# Swapping side chains on a nanobody against a Streptomyces protein

The target is a peptidoglycan binding-like domain-containing protein from Streptomyces.

Target sequence: MKRSLAVTTATIGTLIVLASPAQAARGAEMLSYGDAGPGVRCVQQALNIAGSALTVDGQWGARTEDAVVSYQSRAGLQQDGVVGPQTGQYLYTVLFFHDRNQAAGCYPYLPTTT

Starting nanobody, numbered sequentially along the chain: QVQLVETGGGLVQAGGSLRLSCAASGNIFSYLLLGWFRQAPGKQRELVAAINTDGDTLYADSVKGRFTISRDNTKGSVYLQMNSLKPEDTAVYYCAAFDIRPGEPGIYYWGRGTQVTVSS

Co-folded model of the target and the binder:
């Protein structure tokens, strides 16, 4: 995966096969209440950098939900409790400037606009 | 507390340039993550560019190569040089600061915004 920066060059394999170059690095799935895994850990880590005090356990329960909504309120985002591309971009930006290696590890799991 | 005031917006033809400035008040400027965000009608506010205290930068893909963010810690100002402007750059542009010092609650400070309109 050389340039994670949203390289978009089509090589198609529809008709024959798919040699598709792909993927914007911003294509990660949205995250919300009840989700678990590395994306949720990334959300929790970014929220802690942004002032929350969550256990980084990769489990999106009530405390993570409250922290997401609180962060969205403080950041002027839609307070829907969902980490979609907009909220994800803000959280990724926090990670990026805190620790680039951590941010790189989280990029595949956070929805972003970049 | 930090107050942010944007200037430099206006009407410009496609292909033109503008330079936005944001003056920040307060004694913690040098500790802030600074950025420019924009909001077009009917859309959510989106990141354009950000810069930390060390001068590292992050740009939205749509503006890379055309926009440059910079900061002047002595004057307490952050700037956005916008070149090769396109109609899709039309938006209200907001200066933002984020305080992530350890032990702080992660407070965002927002300016009131400045309108940028790019005519075709």

Every structure and binding effect here is a computer prediction, not a measurement.

## 1. T53S

With T53S, computed binding goes up, and this candidate becomes the working design. Neither threonine nor serine at this CDR2 position keeps steady contact with the target, so the contacts don't explain the gain.

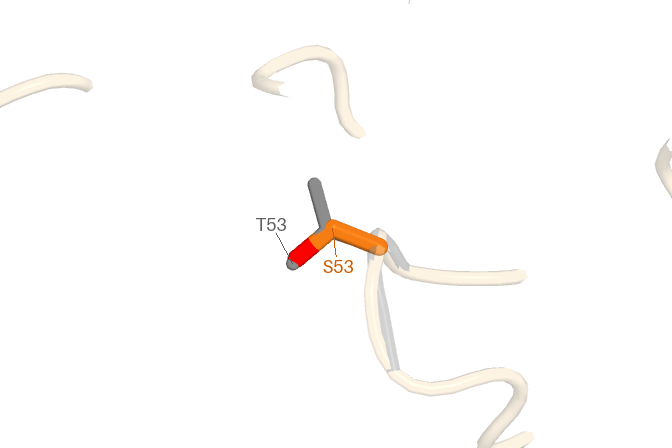
T53S with no target residue near enough to draw, in a scheme where old side chains are gray, new ones orange and target residues blue. Dashes in these pictures mark polar contacts in a single prediction; only those that persist from model to model count as bonds in the text.

## 2. A50G/T57N

The CDR2 swaps A50G/T57N send computed binding down and are dropped. The nanobody's A50 rests against target F97, which glycine only grazes. Position 57 stays at the fringe of target F96 and F97 either way. Losing alanine's methyl group may be the cost, though neither swap is tested alone.

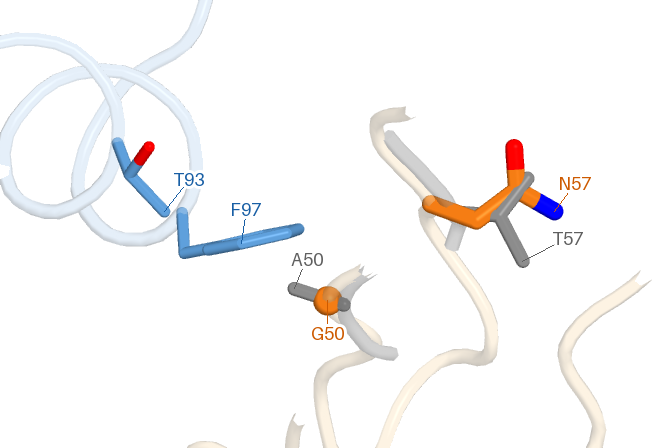
A50G and T57N beside target T93 and F97.

## 3. L58F/Y108F

Computed binding falls sharply with L58F/Y108F, so the working design stands. In CDR2, leucine 58 nestles against target T93, F96 and F97, while the larger, flatter phenylalanine keeps only F97. In CDR3, position 108 loses its hydroxyl and its hydrogen bond to target Y71, and trades R74 for Y90. Either change could be responsible.

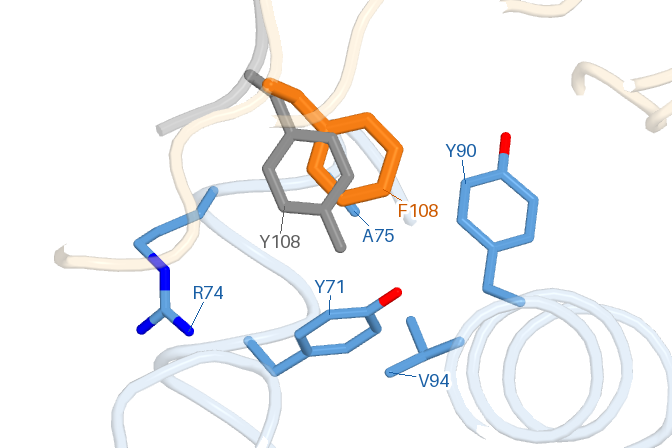
Y108F among target Y71, R74, A75, Y90 and V94.

## 4. L58K/I100T

L58K/I100T also takes computed binding far down and is discarded. The model cannot place this nanobody reliably, so there are no new contacts to read. Lysine brings a charge to a position that faced the target's greasy F96 and F97, a plausible mismatch. CDR3's I100 was only brushing target I49.

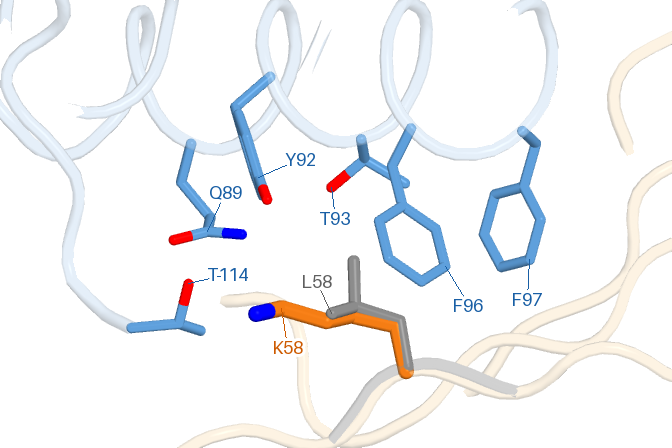
L58K laid onto the earlier design's pose, near target Y92, T93, F96 and F97.

## 5. E104R/G106S

Computed binding rises with E104R/G106S, and both CDR3 swaps are kept. Serine 106 retains glycine's backbone hydrogen bond to target R74 and adds a backbone-to-backbone bond with target A50. Position 104 reverses its charge but still only skims the surface around target G51. Elsewhere, nanobody L58 gains contact with target Y92, I100 with V94, and P105 with R74, suggesting a snugger fit overall.

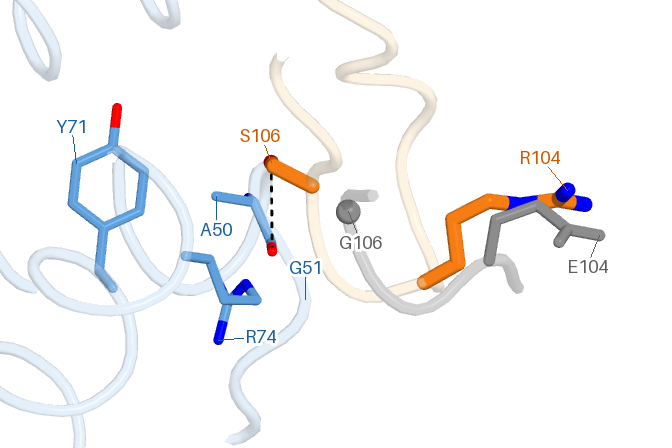
E104R and G106S near target A50, G51, Y71 and R74.

## 6. P105L/Y108H

P105L/Y108H lifts computed binding and joins the working design. Leucine 105 keeps proline's contact with target R74 and also reaches G51. Histidine 108 still lies against target Y71, R74 and A75, but gives up tyrosine's Y90 contact and its hydrogen bond to Y71, so that bond appears dispensable.

Nearby, the nanobody's S106 settles against target A50 and gains a further hydrogen bond to R74. The two swaps may help CDR3 seat itself, but their shares can't be separated.

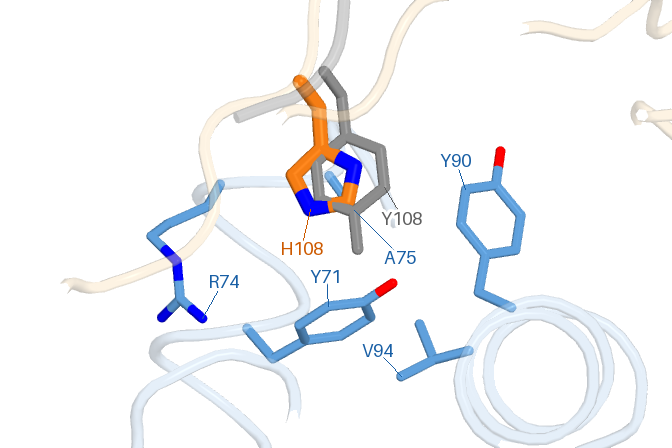
Y108H with target Y71, R74, A75, Y90 and V94.

## 7. L33F

On its own, L33F pushes computed binding up, and it is carried forward. Leucine at this CDR1 position touches target F97, while phenylalanine spans both F97 and T93. The nanobody's neighboring L32 now meets target V94 and F97, and its framework Q44 bonds to the backbone of target Q78. A broad ring probably suits this hydrophobic helix face and helps position the residues around it.

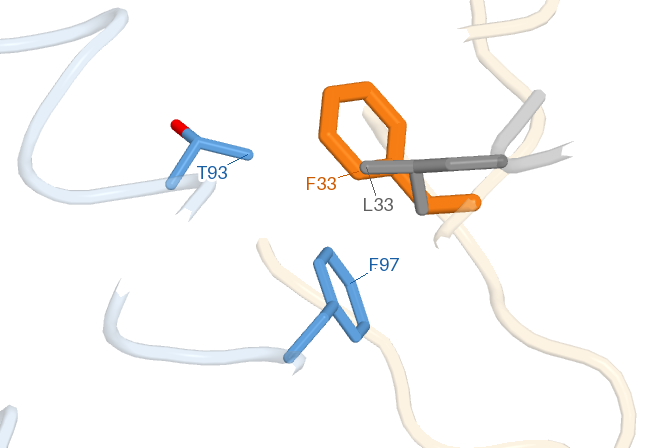
L33F next to target T93 and F97.

## 8. S106G

Reverting with S106G drives computed binding steeply down, so serine stays. Glycine loses the hydrogen bonds to target A50 and R74 and hardly touches either residue. The L32 contacts and Q44 backbone bond that arrived with nanobody F33 vanish too.

This single swap shows that serine matters in the current design. It likely helps both by offering a hydroxyl and by making the loop less floppy than glycine does.

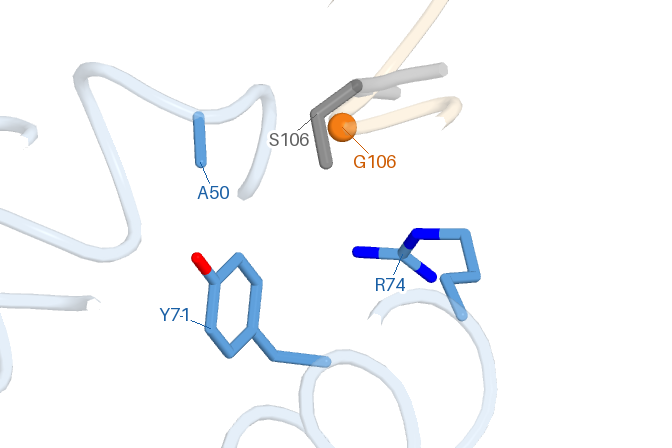
S106G near target A50, Y71 and R74.

## 9. S106G/H108Y

Under S106G/H108Y, computed binding again drops a long way, and neither swap is kept. Tyrosine 108 recovers its hydrogen bond to target Y71, but lacks histidine's close fit and the bonds histidine now makes to the backbone of target R74 and A75. Glycine 106 again loses its grip. Since S106G alone causes a large fall, we learn only that tyrosine doesn't rescue it.

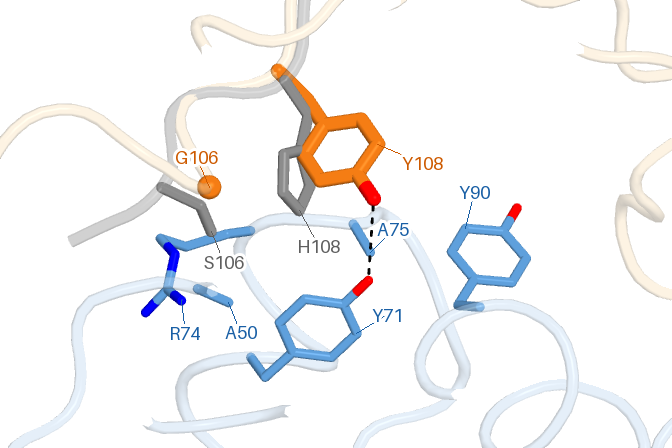
S106G and H108Y with target A50, Y71, R74, A75 and Y90.

## 10. F33N

F33N brings computed binding down heavily and is set aside. Asparagine still touches target F97 but misses T93, and nanobody L32 comes away from target V94 and F97. A small polar amide seems a poor substitute for a ring on this surface.

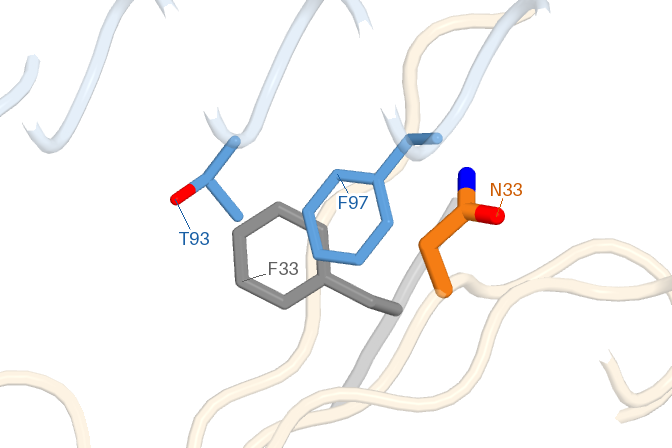
F33N beside target T93 and F97.

## 11. I100V/S106G

For I100V/S106G, computed binding goes far down, leaving the working design unchanged. Isoleucine 100 now sits against target I49 and V94, whereas valine, a carbon shorter, holds no lasting contact. Glycine 106 keeps only a backbone bond to target R74. With S106G so costly by itself, valine's contribution is unclear.

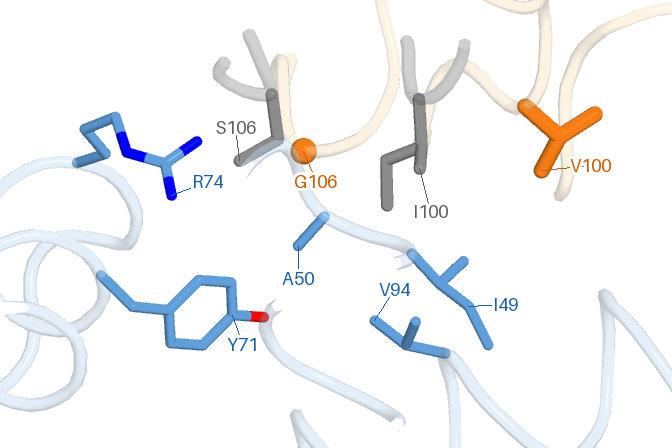
I100V and S106G among target I49, A50, Y71, R74 and V94.

## 12. F33T/L105Y

A large drop in computed binding follows F33T/L105Y, and the pair is rejected. Threonine 33 keeps target F97 but loses T93, and nanobody L32 disengages. Tyrosine 105 touches target G51 and R74 just as leucine does. The resemblance to F33N points toward position 33, without clearing the tyrosine.

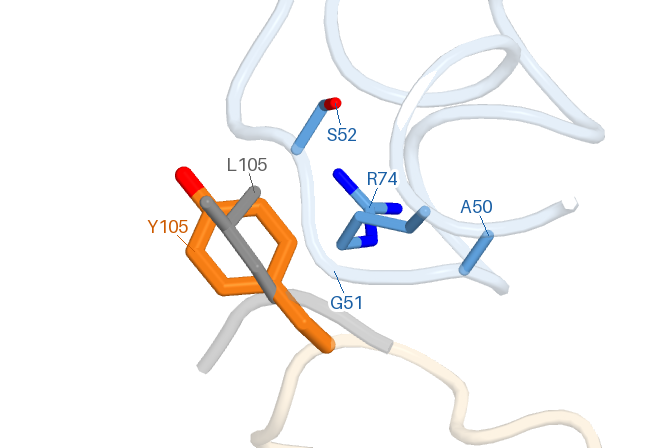
L105Y near target A50, G51, S52 and R74.

## 13. I51F

I51F cuts computed binding sharply, so isoleucine stays. Both side chains at this CDR2 position only graze the target around F97. Farther off, framework Q44 loses target Q78, and framework R45 loses its backbone bond to target Y90. Position 51 usually points into a nanobody's core, so the extra bulk may shift the binding surface indirectly.

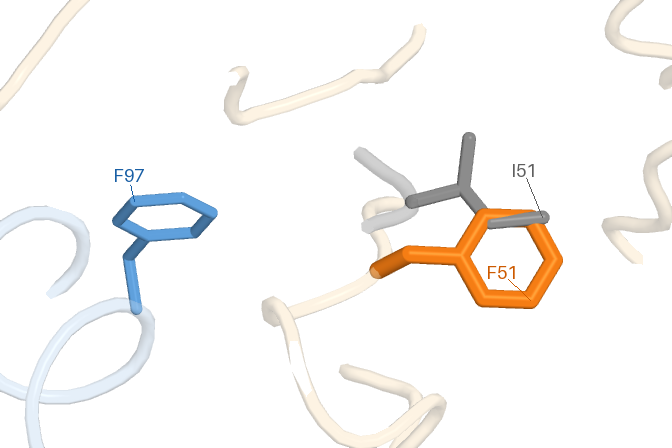
I51F with target F97.

## 14. L32G/D56E

Computed binding goes down with L32G/D56E, and the candidate is dropped. Glycine 32 forfeits leucine's contacts with target V94 and F97. In CDR2, glutamate 56 preserves aspartate's salt bridge to target R100 and also reaches F97. The missing leucine looks the likelier cause, though the framework's hold on target Q78 and Y90 loosens as well.

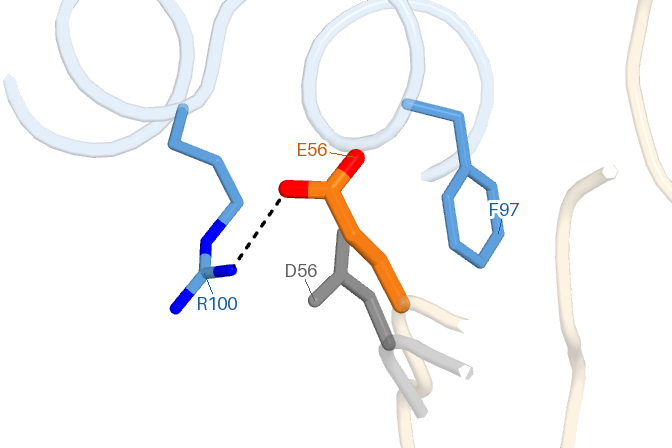
D56E near target F97 and R100.

## 15. F33M

With F33M, computed binding plunges, and phenylalanine is retained. Methionine is hydrophobic and touches the same target residues, T93 and F97, yet the nanobody's L32 contacts and its Q44 bond to the target Q78 backbone disappear. Reaching T93 is apparently not enough, and the ring's rigid shape may be what counts.

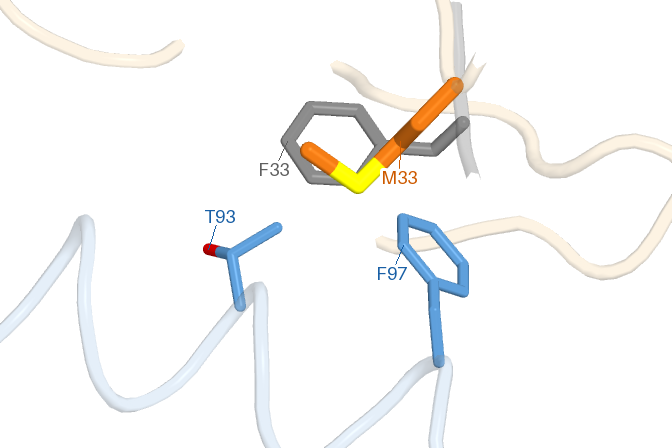
F33M against target T93 and F97.

## 16. A50M/N52H

A50M/N52H sends computed binding far down and goes no further. Both CDR2 positions still touch target F97 with their larger side chains. However, nanobody L32 loses target V94 and F97, and F33 loses T93. The added bulk may crowd CDR1 away from the helix.

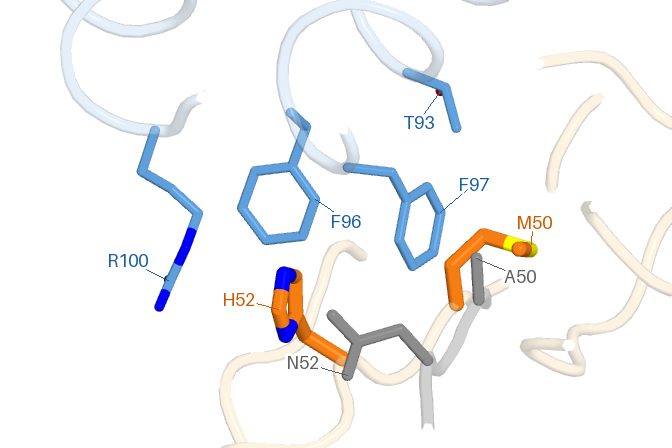
A50M and N52H near target T93, F96, F97 and R100.

## 17. L32F/H108I

L32F/H108I lowers computed binding, so the working design holds. Phenylalanine 32 finds no stable contact where leucine met target V94 and F97. Isoleucine 108 touches target A75 and Y90 but leaves Y71 and R74, and its side chain cannot form histidine's hydrogen bonds. Both losses could contribute.

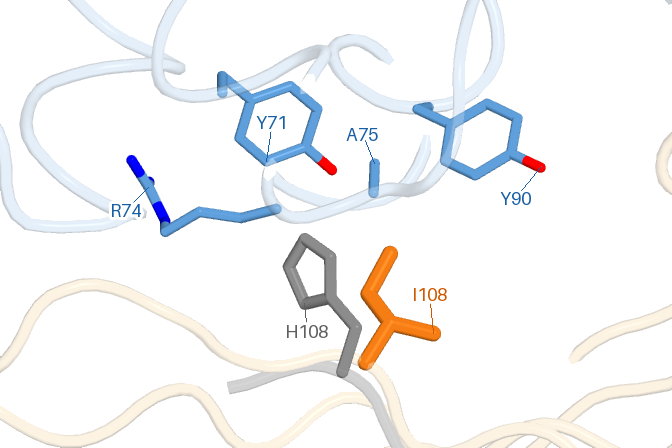
H108I among target Y71, R74, A75 and Y90.

## 18. F33Y/L58V

Computed binding goes down steeply with F33Y/L58V, and neither swap is adopted. No trustworthy arrangement of the complex emerges. Tyrosine adds a hydroxyl to the ring that faced target T93 and F97. Valine shortens a leucine that spanned target Y92, T93, F96, F97 and T114. Either could spoil the fit.

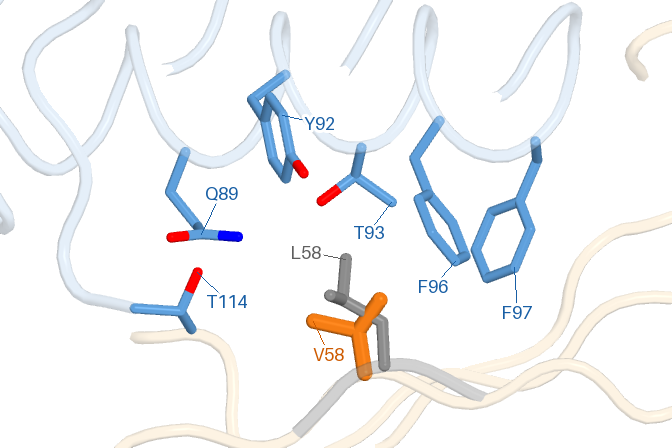
L58V with target Q89, Y92, T93, F96, F97 and T114.

## What this target wants from a binder

The best design is candidate 7, carrying L33F/T53S/E104R/P105L/G106S/Y108H. Its computed binding is far above that of the starting nanobody, and its interface is predicted with confidence.

Final sequence: QVQLVETGGGLVQAGGSLRLSCAASGNIFSYLFLGWFRQAPGKQRELVAAINSDGDTLYADSVKGRFTISRDNTKGSVYLQMNSLKPEDTAVYYCAAFDIRPGRLSIHYWGRGTQVTVSS

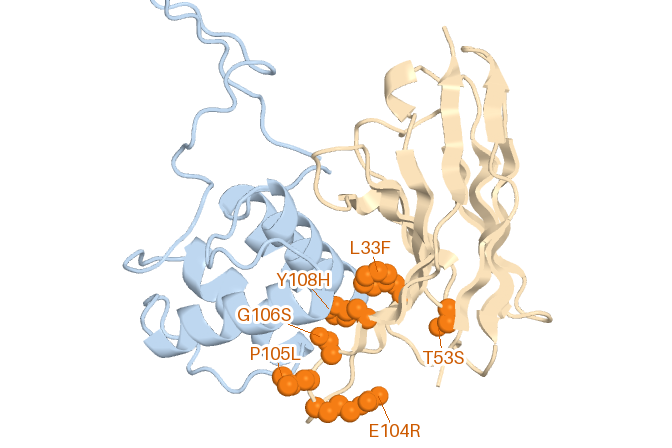
The final complex, with the target pale blue, the nanobody pale orange and side chains that differ from the start as orange spheres.

The predictions favor well-fitted hydrophobic side chains over the target helix bearing T93, V94, F96 and F97. On the nanobody, that means phenylalanine at 33, the best supported choice, with leucine at 32 and 58 and a small alanine at 50. Every candidate that changes 32, 50 or 58 does worse, although each carries a second swap. At the edge of this patch, the nanobody's acidic D56 pairs with target R100.

Around target A50, R74 and A75, the predictions favor compact hydrogen-bonding residues in CDR3: serine at 106 and, less certainly, histidine at 108. The nanobody's I100 and L105 add nonpolar contact with target I49, V94 and G51. Its framework contributes too, with F37 and W110 against target Y90, L47 against Q89, and Q44 bonded to Q78.

On the nanobody, the clearest things to avoid are glycine at 106, asparagine or methionine at 33, and phenylalanine at 51. Paired swaps also caution against changing L58 or enlarging positions 50 and 52 together. Even a swap that keeps its own contacts can lower predicted binding, so check what happens to the rest of the interface.